Designing a nanobody against a MADS-box domain-containing protein

The target, a MADS-box domain-containing protein from Opisthokonta: KPGKKTRGRVRIKMEFIKDKVRRYTTFSKRKTGIMKKAYELAKLTGTQLMLLVASETGHVYTFATKKLKPMIESAEAKALIEACIS

The starting nanobody, numbered sequentially along its chain: QVQLVESGGGLVQAGGSLRLSCAVSGRTFSISSLGWFRQAPGKEREFVATIEVVTDKPLYADSVKGRFTISRDTAKNMVFLQMNSLKIEDTALYYCAVNNSRYDPGTGILSWKYYWGQGTQVTVSS

Co-folded model of the target and the binder:
């Protein structure tokens, strides 16, 4: 069945993507999707949540609801997180 | 590309002092904080001290409060760590670090990246 994509008919297996360009593109897409889902969950249900995604290039992306923002905002929190993931 | 060059490490007796320096070059825009981390053999890298660019407020790990002082020369993009009353447990490779942090109000995403120097060895002997 033809889908929305024509870049090949291959369904993505849940395994590490060896091609760097594909891996980075997939990371960007999936990161955006999970961040959007986190926002939707928080907005629709009032759920408190925190999401942290550290890329292989060293960039860290976070989303946190209001009561949990202190866990990721302060200089001390960022320094602790970075020490753990480095 | 940002470059961080540390200096000032060495061998010192317990109770002694050292002053570490770090020159930051190759950046053309916002650094959010500058600071120092350390890593002893067999241990995880740990936070030592940082200073926020906007507020100029220092922050110290509990293990170094009162003994270490962080400072900076804004005009020259340098950061310093004065280490007094050194203890054997301060022995570590000390890294200079800078952090670029950005908040996107459209998405609510806070993101950052740390950049690291090569480290300068501090060895405290009894």
């Amino acid at each position: 069945k033809p889908g929305k994509k024509t870049r090949g008919r291959v369904r993505i297996k849940m395994e590490f993507i060896k091609d760097k360009v594909r891996r980075y593109t997939t990371f960007s897409k999936r990161k955006t999707g999970i961040m959007k889902k986190a926002y939707e969950l928080a907005k629709l249900t009032g759920t408190q949540l925190m999401l942290l995604v550290a890329s292989e290039t060293g960039h860290v992306y976070t989303f946190a609801t209001k009561k949990l923002k202190p866990m990721i905002e302060s200089a001390e929190a960022k320094a602790l997180i970075e020490a753990c993931i480095s | 590309q940002v470059q961080l060059v540390e200096s000032g490490g060495g061998l010192v007796q317990a109770g002694g002092s050292l002053r570490l320096s770090c020159a930051v070059s190759g950046r053309t825009f916002s650094i959010s904080s500058l600071g120092w981390f350390r890593q002893a053999p067999g241990k995880e890298r740990e936070f030592v001290a940082t200073i926020e660019v906007v507020t100029d407020k220092p922050l110290y790990a509990d293990s170094v409060k009162g003994r270490f002082t962080i400072s900076r020369d804004t005009a020259k993009n340098m950061v310093f760590l004065q280490m007094n009353s050194l203890k054997i447990e301060d022995t570590a490779l000390y890294y200079c670090a800078v952090n670029n942090s950005r908040y996107d109000p459209g998405t609510g995403i806070l993101s950052w990246k740390y950049y690291w120097g090569q480290g300068t060895q501090v060895t405290v002997s009894s």

All structures and binding changes here are computed predictions, not experimental observations.

1. Does the Ile109Pro/Tyr114Arg variant improve predicted binding? Result: No, it is a large regression. In the starting CDR3 loop, Ile109 rests against the target's Met35 and Tyr61, and Tyr114 against its Lys78 and Glu82. The variant has no reliable bound structure. Proline may distort the loop, or arginine may be a poor stand-in for the ring, but the effects cannot be separated.

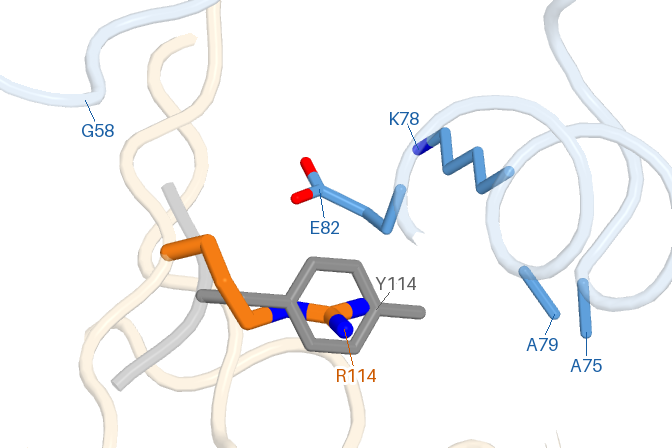
Tyr114Arg near the target's Lys78, Ala79 and Glu82, with the old side chain gray, the new one orange and target residues blue. These views use one predicted model apiece and draw its polar contacts as dashes; the text counts only contacts that most of the models share.

2. Would Ile109Val/Leu110Glu compromise the binder's hold on the target? Result: Unlikely; the hold is predicted to tighten. Val109 still touches the target's Met35 but no longer its Tyr61. Glu110 keeps the backbone-to-backbone hydrogen bond with target Thr62 and trades leucine's packing on Ile72 and Glu73 for a salt bridge to Lys78, which loses its hydrogen bond from binder Ser101. The charge pair plausibly helps, though valine may contribute. Both substitutions enter the working design.

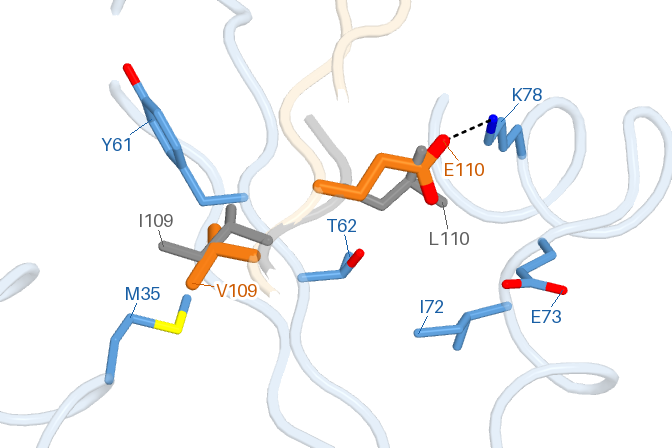
Ile109Val and Leu110Glu beside the target's Met35, Tyr61, Thr62 and Lys78.

3. With Glu110His/Tyr114Leu in the binder, would the complex be more or less stable? Result: Much less stable, by prediction. His110 retains the backbone bond to target Thr62 but not the salt bridge to Lys78. Leu114 reaches the target's Lys78 and Glu82 but misses Ala79, which tyrosine touches in the working design. Either the missing charge or the missing ring could be responsible.

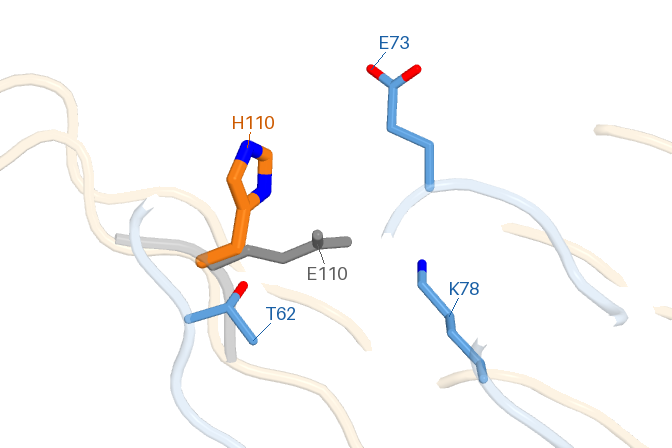
Glu110His with the target's Thr62, Glu73 and Lys78.

4. Is Leu59Asn/Glu110Trp expected to raise binding? Result: It isn't; binding stays about flat, and neither substitution is kept. Trp110 gives up the salt bridge to target Lys78 but packs against and hydrogen-bonds to Glu73. In CDR2, Asn59 settles on the target's Glu76, which leucine only grazes, and framework Phe47 gains target Leu80. These contacts may offset the lost charge pair.

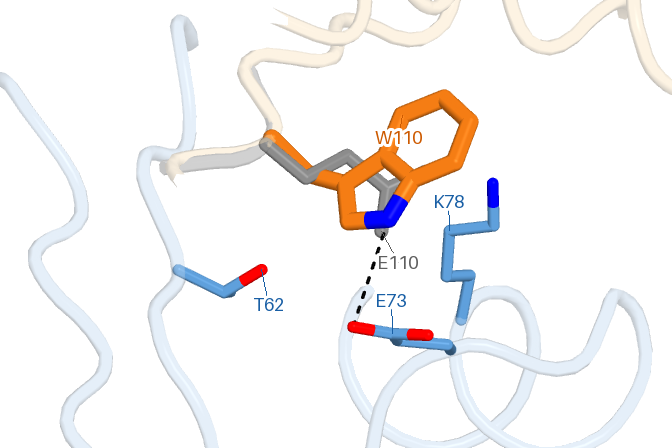
Glu110Trp with the target's Thr62, Glu73 and Lys78.

5. Is Thr107Glu/Trp112Tyr a modelled improvement in binding? Result: No, a regression. CDR3 position 107 only brushes the target around Tyr39 and Phe63 with either side chain. Trp112 bonds backbone to backbone with target Val60 and nestles against Val60, Lys78 and Ile81. Tyrosine preserves all but the Ile81 contact, so its smaller ring is the likelier cause, although the added charge could matter too.

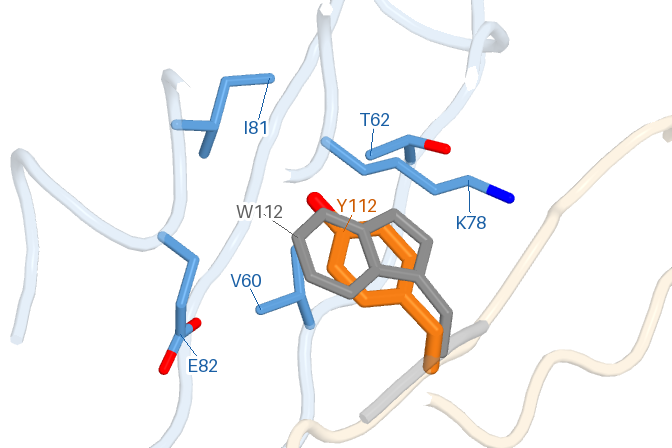
Trp112Tyr among the target's Val60, Lys78 and Ile81.

6. Would Glu110Asp loosen the binder's grip? Result: Unlikely; the predicted grip is about the same. Aspartate is one carbon shorter, yet makes both the backbone bond to target Thr62 and the salt bridge to Lys78. Either acid appears to serve, and the working design retains glutamate.

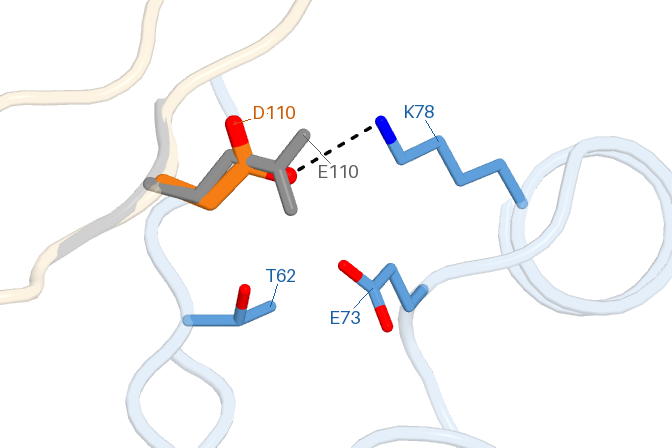
Glu110Asp beside the target's Thr62 and Lys78.

7. Would Trp112Val make the complex more or less stable? Result: Far less stable in the prediction. Valine keeps the backbone bond to target Val60 but loses all of tryptophan's packing on Val60, Lys78 and Ile81. Other contacts shift, with binder Tyr114 moving onto Val60 and binder Phe37 leaving the target's Ala79. Being hydrophobic seems insufficient here without the bulk to span the site.

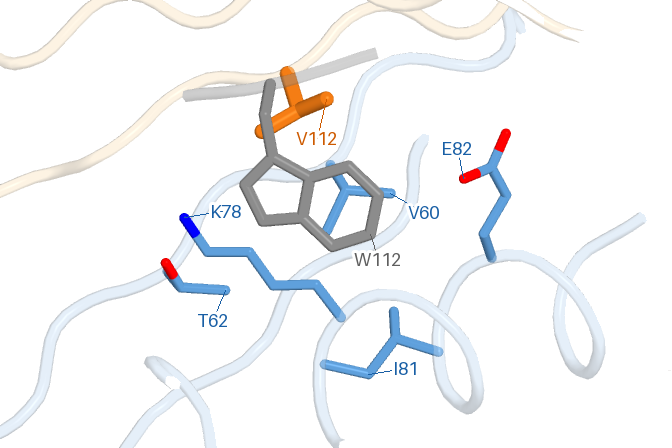
Trp112Val among the target's Val60, Lys78 and Ile81.

8. Does Val109Ala/Trp112Gly raise computed binding? Result: It doesn't; it lowers it sharply. The substitutions trim the side chain that touches target Met35 and remove the ring lying against Val60, Lys78 and Ile81. No trustworthy bound arrangement emerges. Given the previous variant, losing tryptophan could be enough, while alanine's share is unknown.

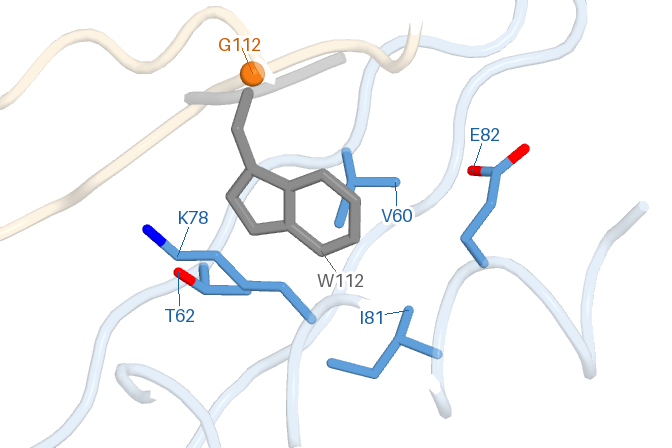
Trp112Gly with the target's Val60, Lys78 and Ile81.

9. Does the Ser33Asp variant represent better binding? Result: Yes, a predicted improvement. Ser33 in CDR1 has no consistent contact with the target, whereas aspartate packs against its Ala75. The negative charge may also suit the target's nearby Lys78, although no salt bridge appears between them in this variant. Asp33 joins the working design.

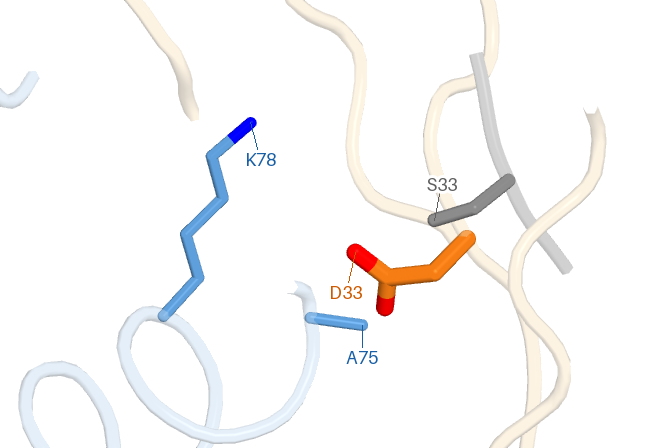
Ser33Asp near the target's Ala75 and Lys78.

10. Would Asn99Ser weaken the hold on the target? Result: Yes, it is predicted to. Asn99 in CDR3 only skims target Lys78, and serine makes no lasting contact. Two other binder residues also lose contacts: Asp33 with the target's Ala75, and Tyr114 with its Lys78. Asparagine may therefore matter mostly by positioning its neighbors.

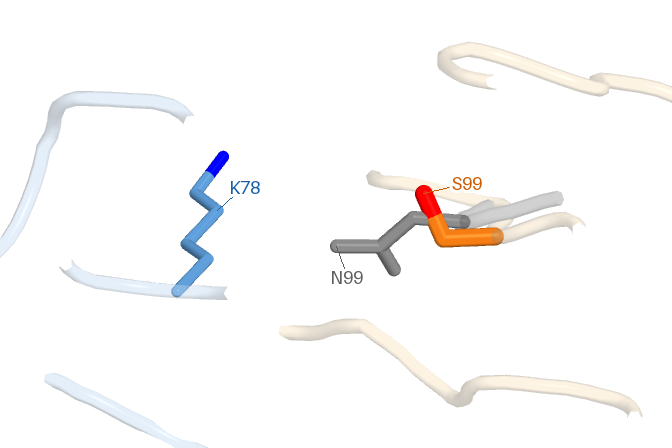
Asn99Ser near the target's Lys78.

11. If Trp112Asp went into the binder, would the complex gain or lose stability? Result: It is predicted to lose a great deal, and its bound structure becomes uncertain. A short, charged side chain replaces the ring that covers the target's Val60, Ile81 and Lys78. Although an acid might pair with that lysine, this spot appears to need a broad nonpolar surface.

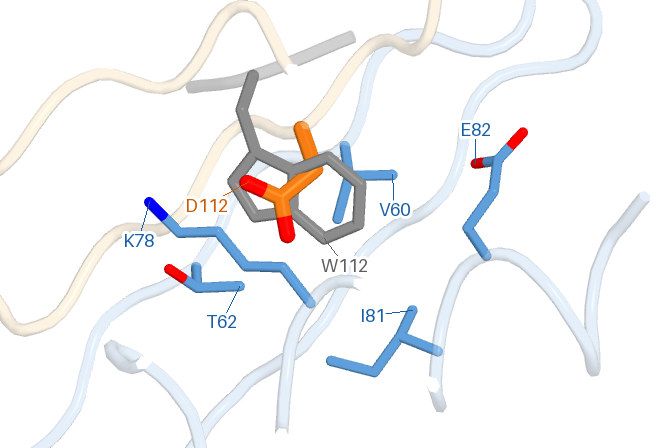
Trp112Asp laid onto the working design's pose, with the target's Val60, Lys78 and Ile81.

12. Is Val54Pro/Leu59Phe predicted to raise binding? Result: It is. CDR2 position 54 makes no steady target contact before or after. Phe59 covers the target's Ala75 and Glu76, where leucine rests only on Glu76, and binder Phe47 and Thr50 pick up target Leu80 and Ala75, respectively. A flat ring probably suits this helix surface, though proline could help by stiffening the loop. Both substitutions are carried forward.

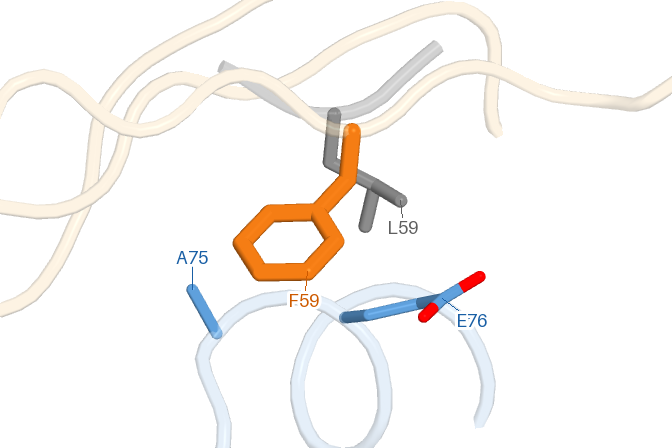
Leu59Phe against the target's Ala75 and Glu76.

13. Does Gly106Glu improve binding to the target? Result: No; predicted binding is neither better nor worse. Neither residue at this CDR3 position engages the target consistently, so the added charge seems to have no partner there. The working design keeps glycine.

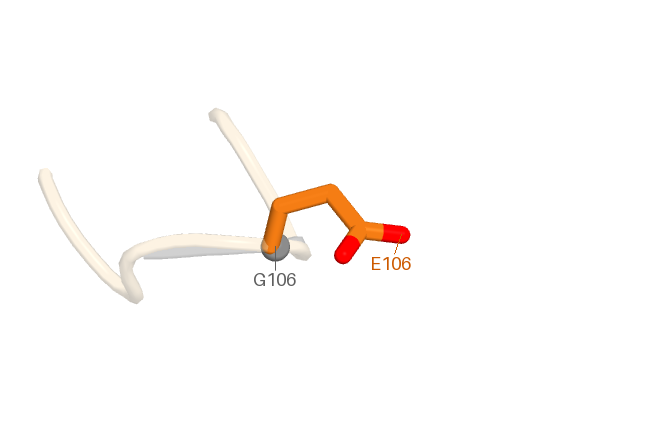
Gly106Glu, with no target residue close enough to be drawn.

14. Would Glu52Gly/Thr55Pro compromise the hold? Result: Unlikely; the modelled hold hardly changes. In CDR2, glycine loses most of Glu52's contact with target Ala75, while position 55 stays off the interface. Binder Thr50 gains the target's Ala79, and binder Phe37 and Trp112 slip off its Glu82. Glu52's packing looks dispensable in this pairing, but neither substitution is adopted.

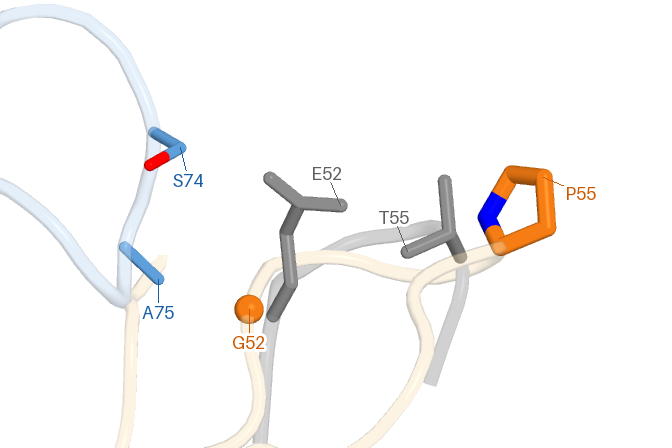
Glu52Gly and Thr55Pro near the target's Ser74 and Ala75.

15. Would Glu110Gly/Ser111Thr leave the complex more or less stable? Result: Less stable, according to the prediction. Thr111 lies against target Tyr61 just as serine does. Gly110 adds a second backbone hydrogen bond to target Thr62 but cannot form the salt bridge to Lys78, and several binder contacts with the target's Ala79 and Glu82 disappear. The lost charge and a floppier loop are plausible causes, though threonine cannot be excluded.

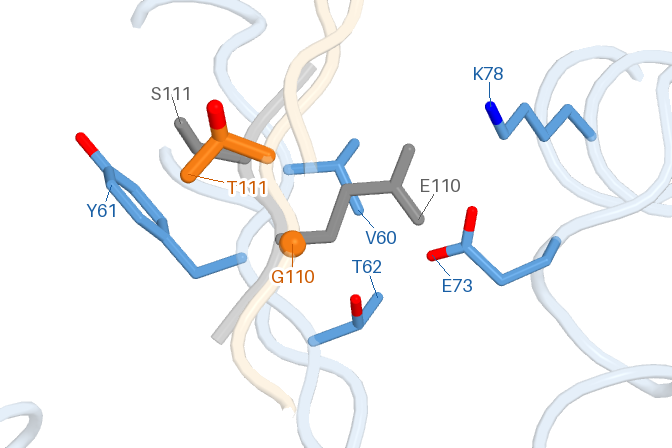
Glu110Gly and Ser111Thr beside the target's Tyr61, Thr62 and Lys78.

16. Does Val109Ile/Glu110Leu raise predicted binding? Result: It doesn't; it lowers it. Both positions return to their starting residues. Ile109 touches target Met35 as valine does, while Leu110 exchanges the Lys78 salt bridge for packing on Glu73 and another backbone bond to Thr62. Binder Ser32 and Asp33 now engage that lysine, apparently without making up the difference. This agrees with variant 2, again without separating the two positions.

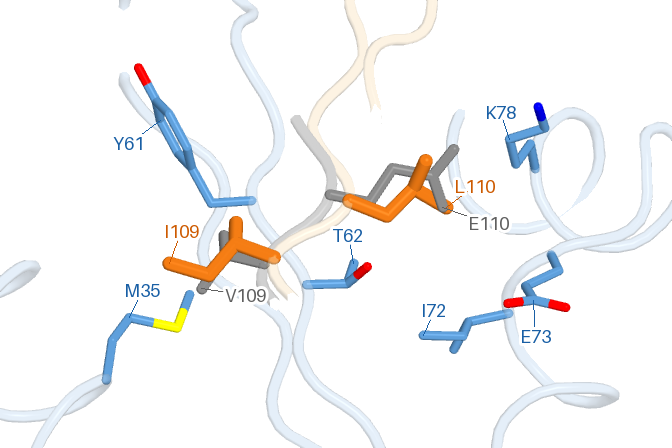
Val109Ile and Glu110Leu beside the target's Met35, Thr62, Glu73 and Lys78.

The best design overall is variant 12, which carries Ser33Asp/Val54Pro/Leu59Phe/Ile109Val/Leu110Glu. It has a confidently modelled interface and is predicted to bind far better than the starting nanobody.

Its sequence: QVQLVESGGGLVQAGGSLRLSCAVSGRTFSISDLGWFRQAPGKEREFVATIEVPTDKPFYADSVKGRFTISRDTAKNMVFLQMNSLKIEDTALYYCAVNNSRYDPGTGVESWKYYWGQGTQVTVSS

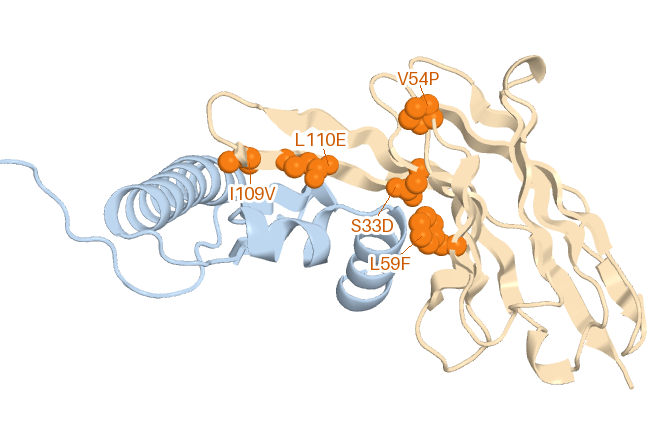
The whole final complex, with the target pale blue, the binder pale orange and the side chains that differ from the start as orange spheres.

So what does this target want? The predictions favor a CDR3 that pairs its backbone with the target's strand at Val60 and Thr62 while reaching across to the helix bearing Lys78. The clearest requirement is tryptophan at binder position 112, covering the target's Val60, Lys78, Ile81 and Glu82. At binder position 110, the predictions favor an acid that pairs with target Lys78, alongside Val109 on target Met35. Glutamate and aspartate do equally well, and tryptophan is tolerated in combination with Asn59.

Along the target's helix, the favored binder has Asp33 on Ala75 and an aromatic Phe59, introduced together with Pro54, over Ala75 and Glu76. Its framework residues Phe37, Phe47 and Trp116 cover the target from Ala79 to Ala83, though their importance is untested. Binder Tyr114, on the target's Lys78, Ala79 and Glu82, looks worth keeping: both variants that replace it fare much worse, although each has a second substitution.

The predictions argue against shrinking or charging Trp112, shortening Asn99 to serine, or dropping the acid at position 110 without compensation. Extra charge at binder position 106, away from the target, brings no predicted gain.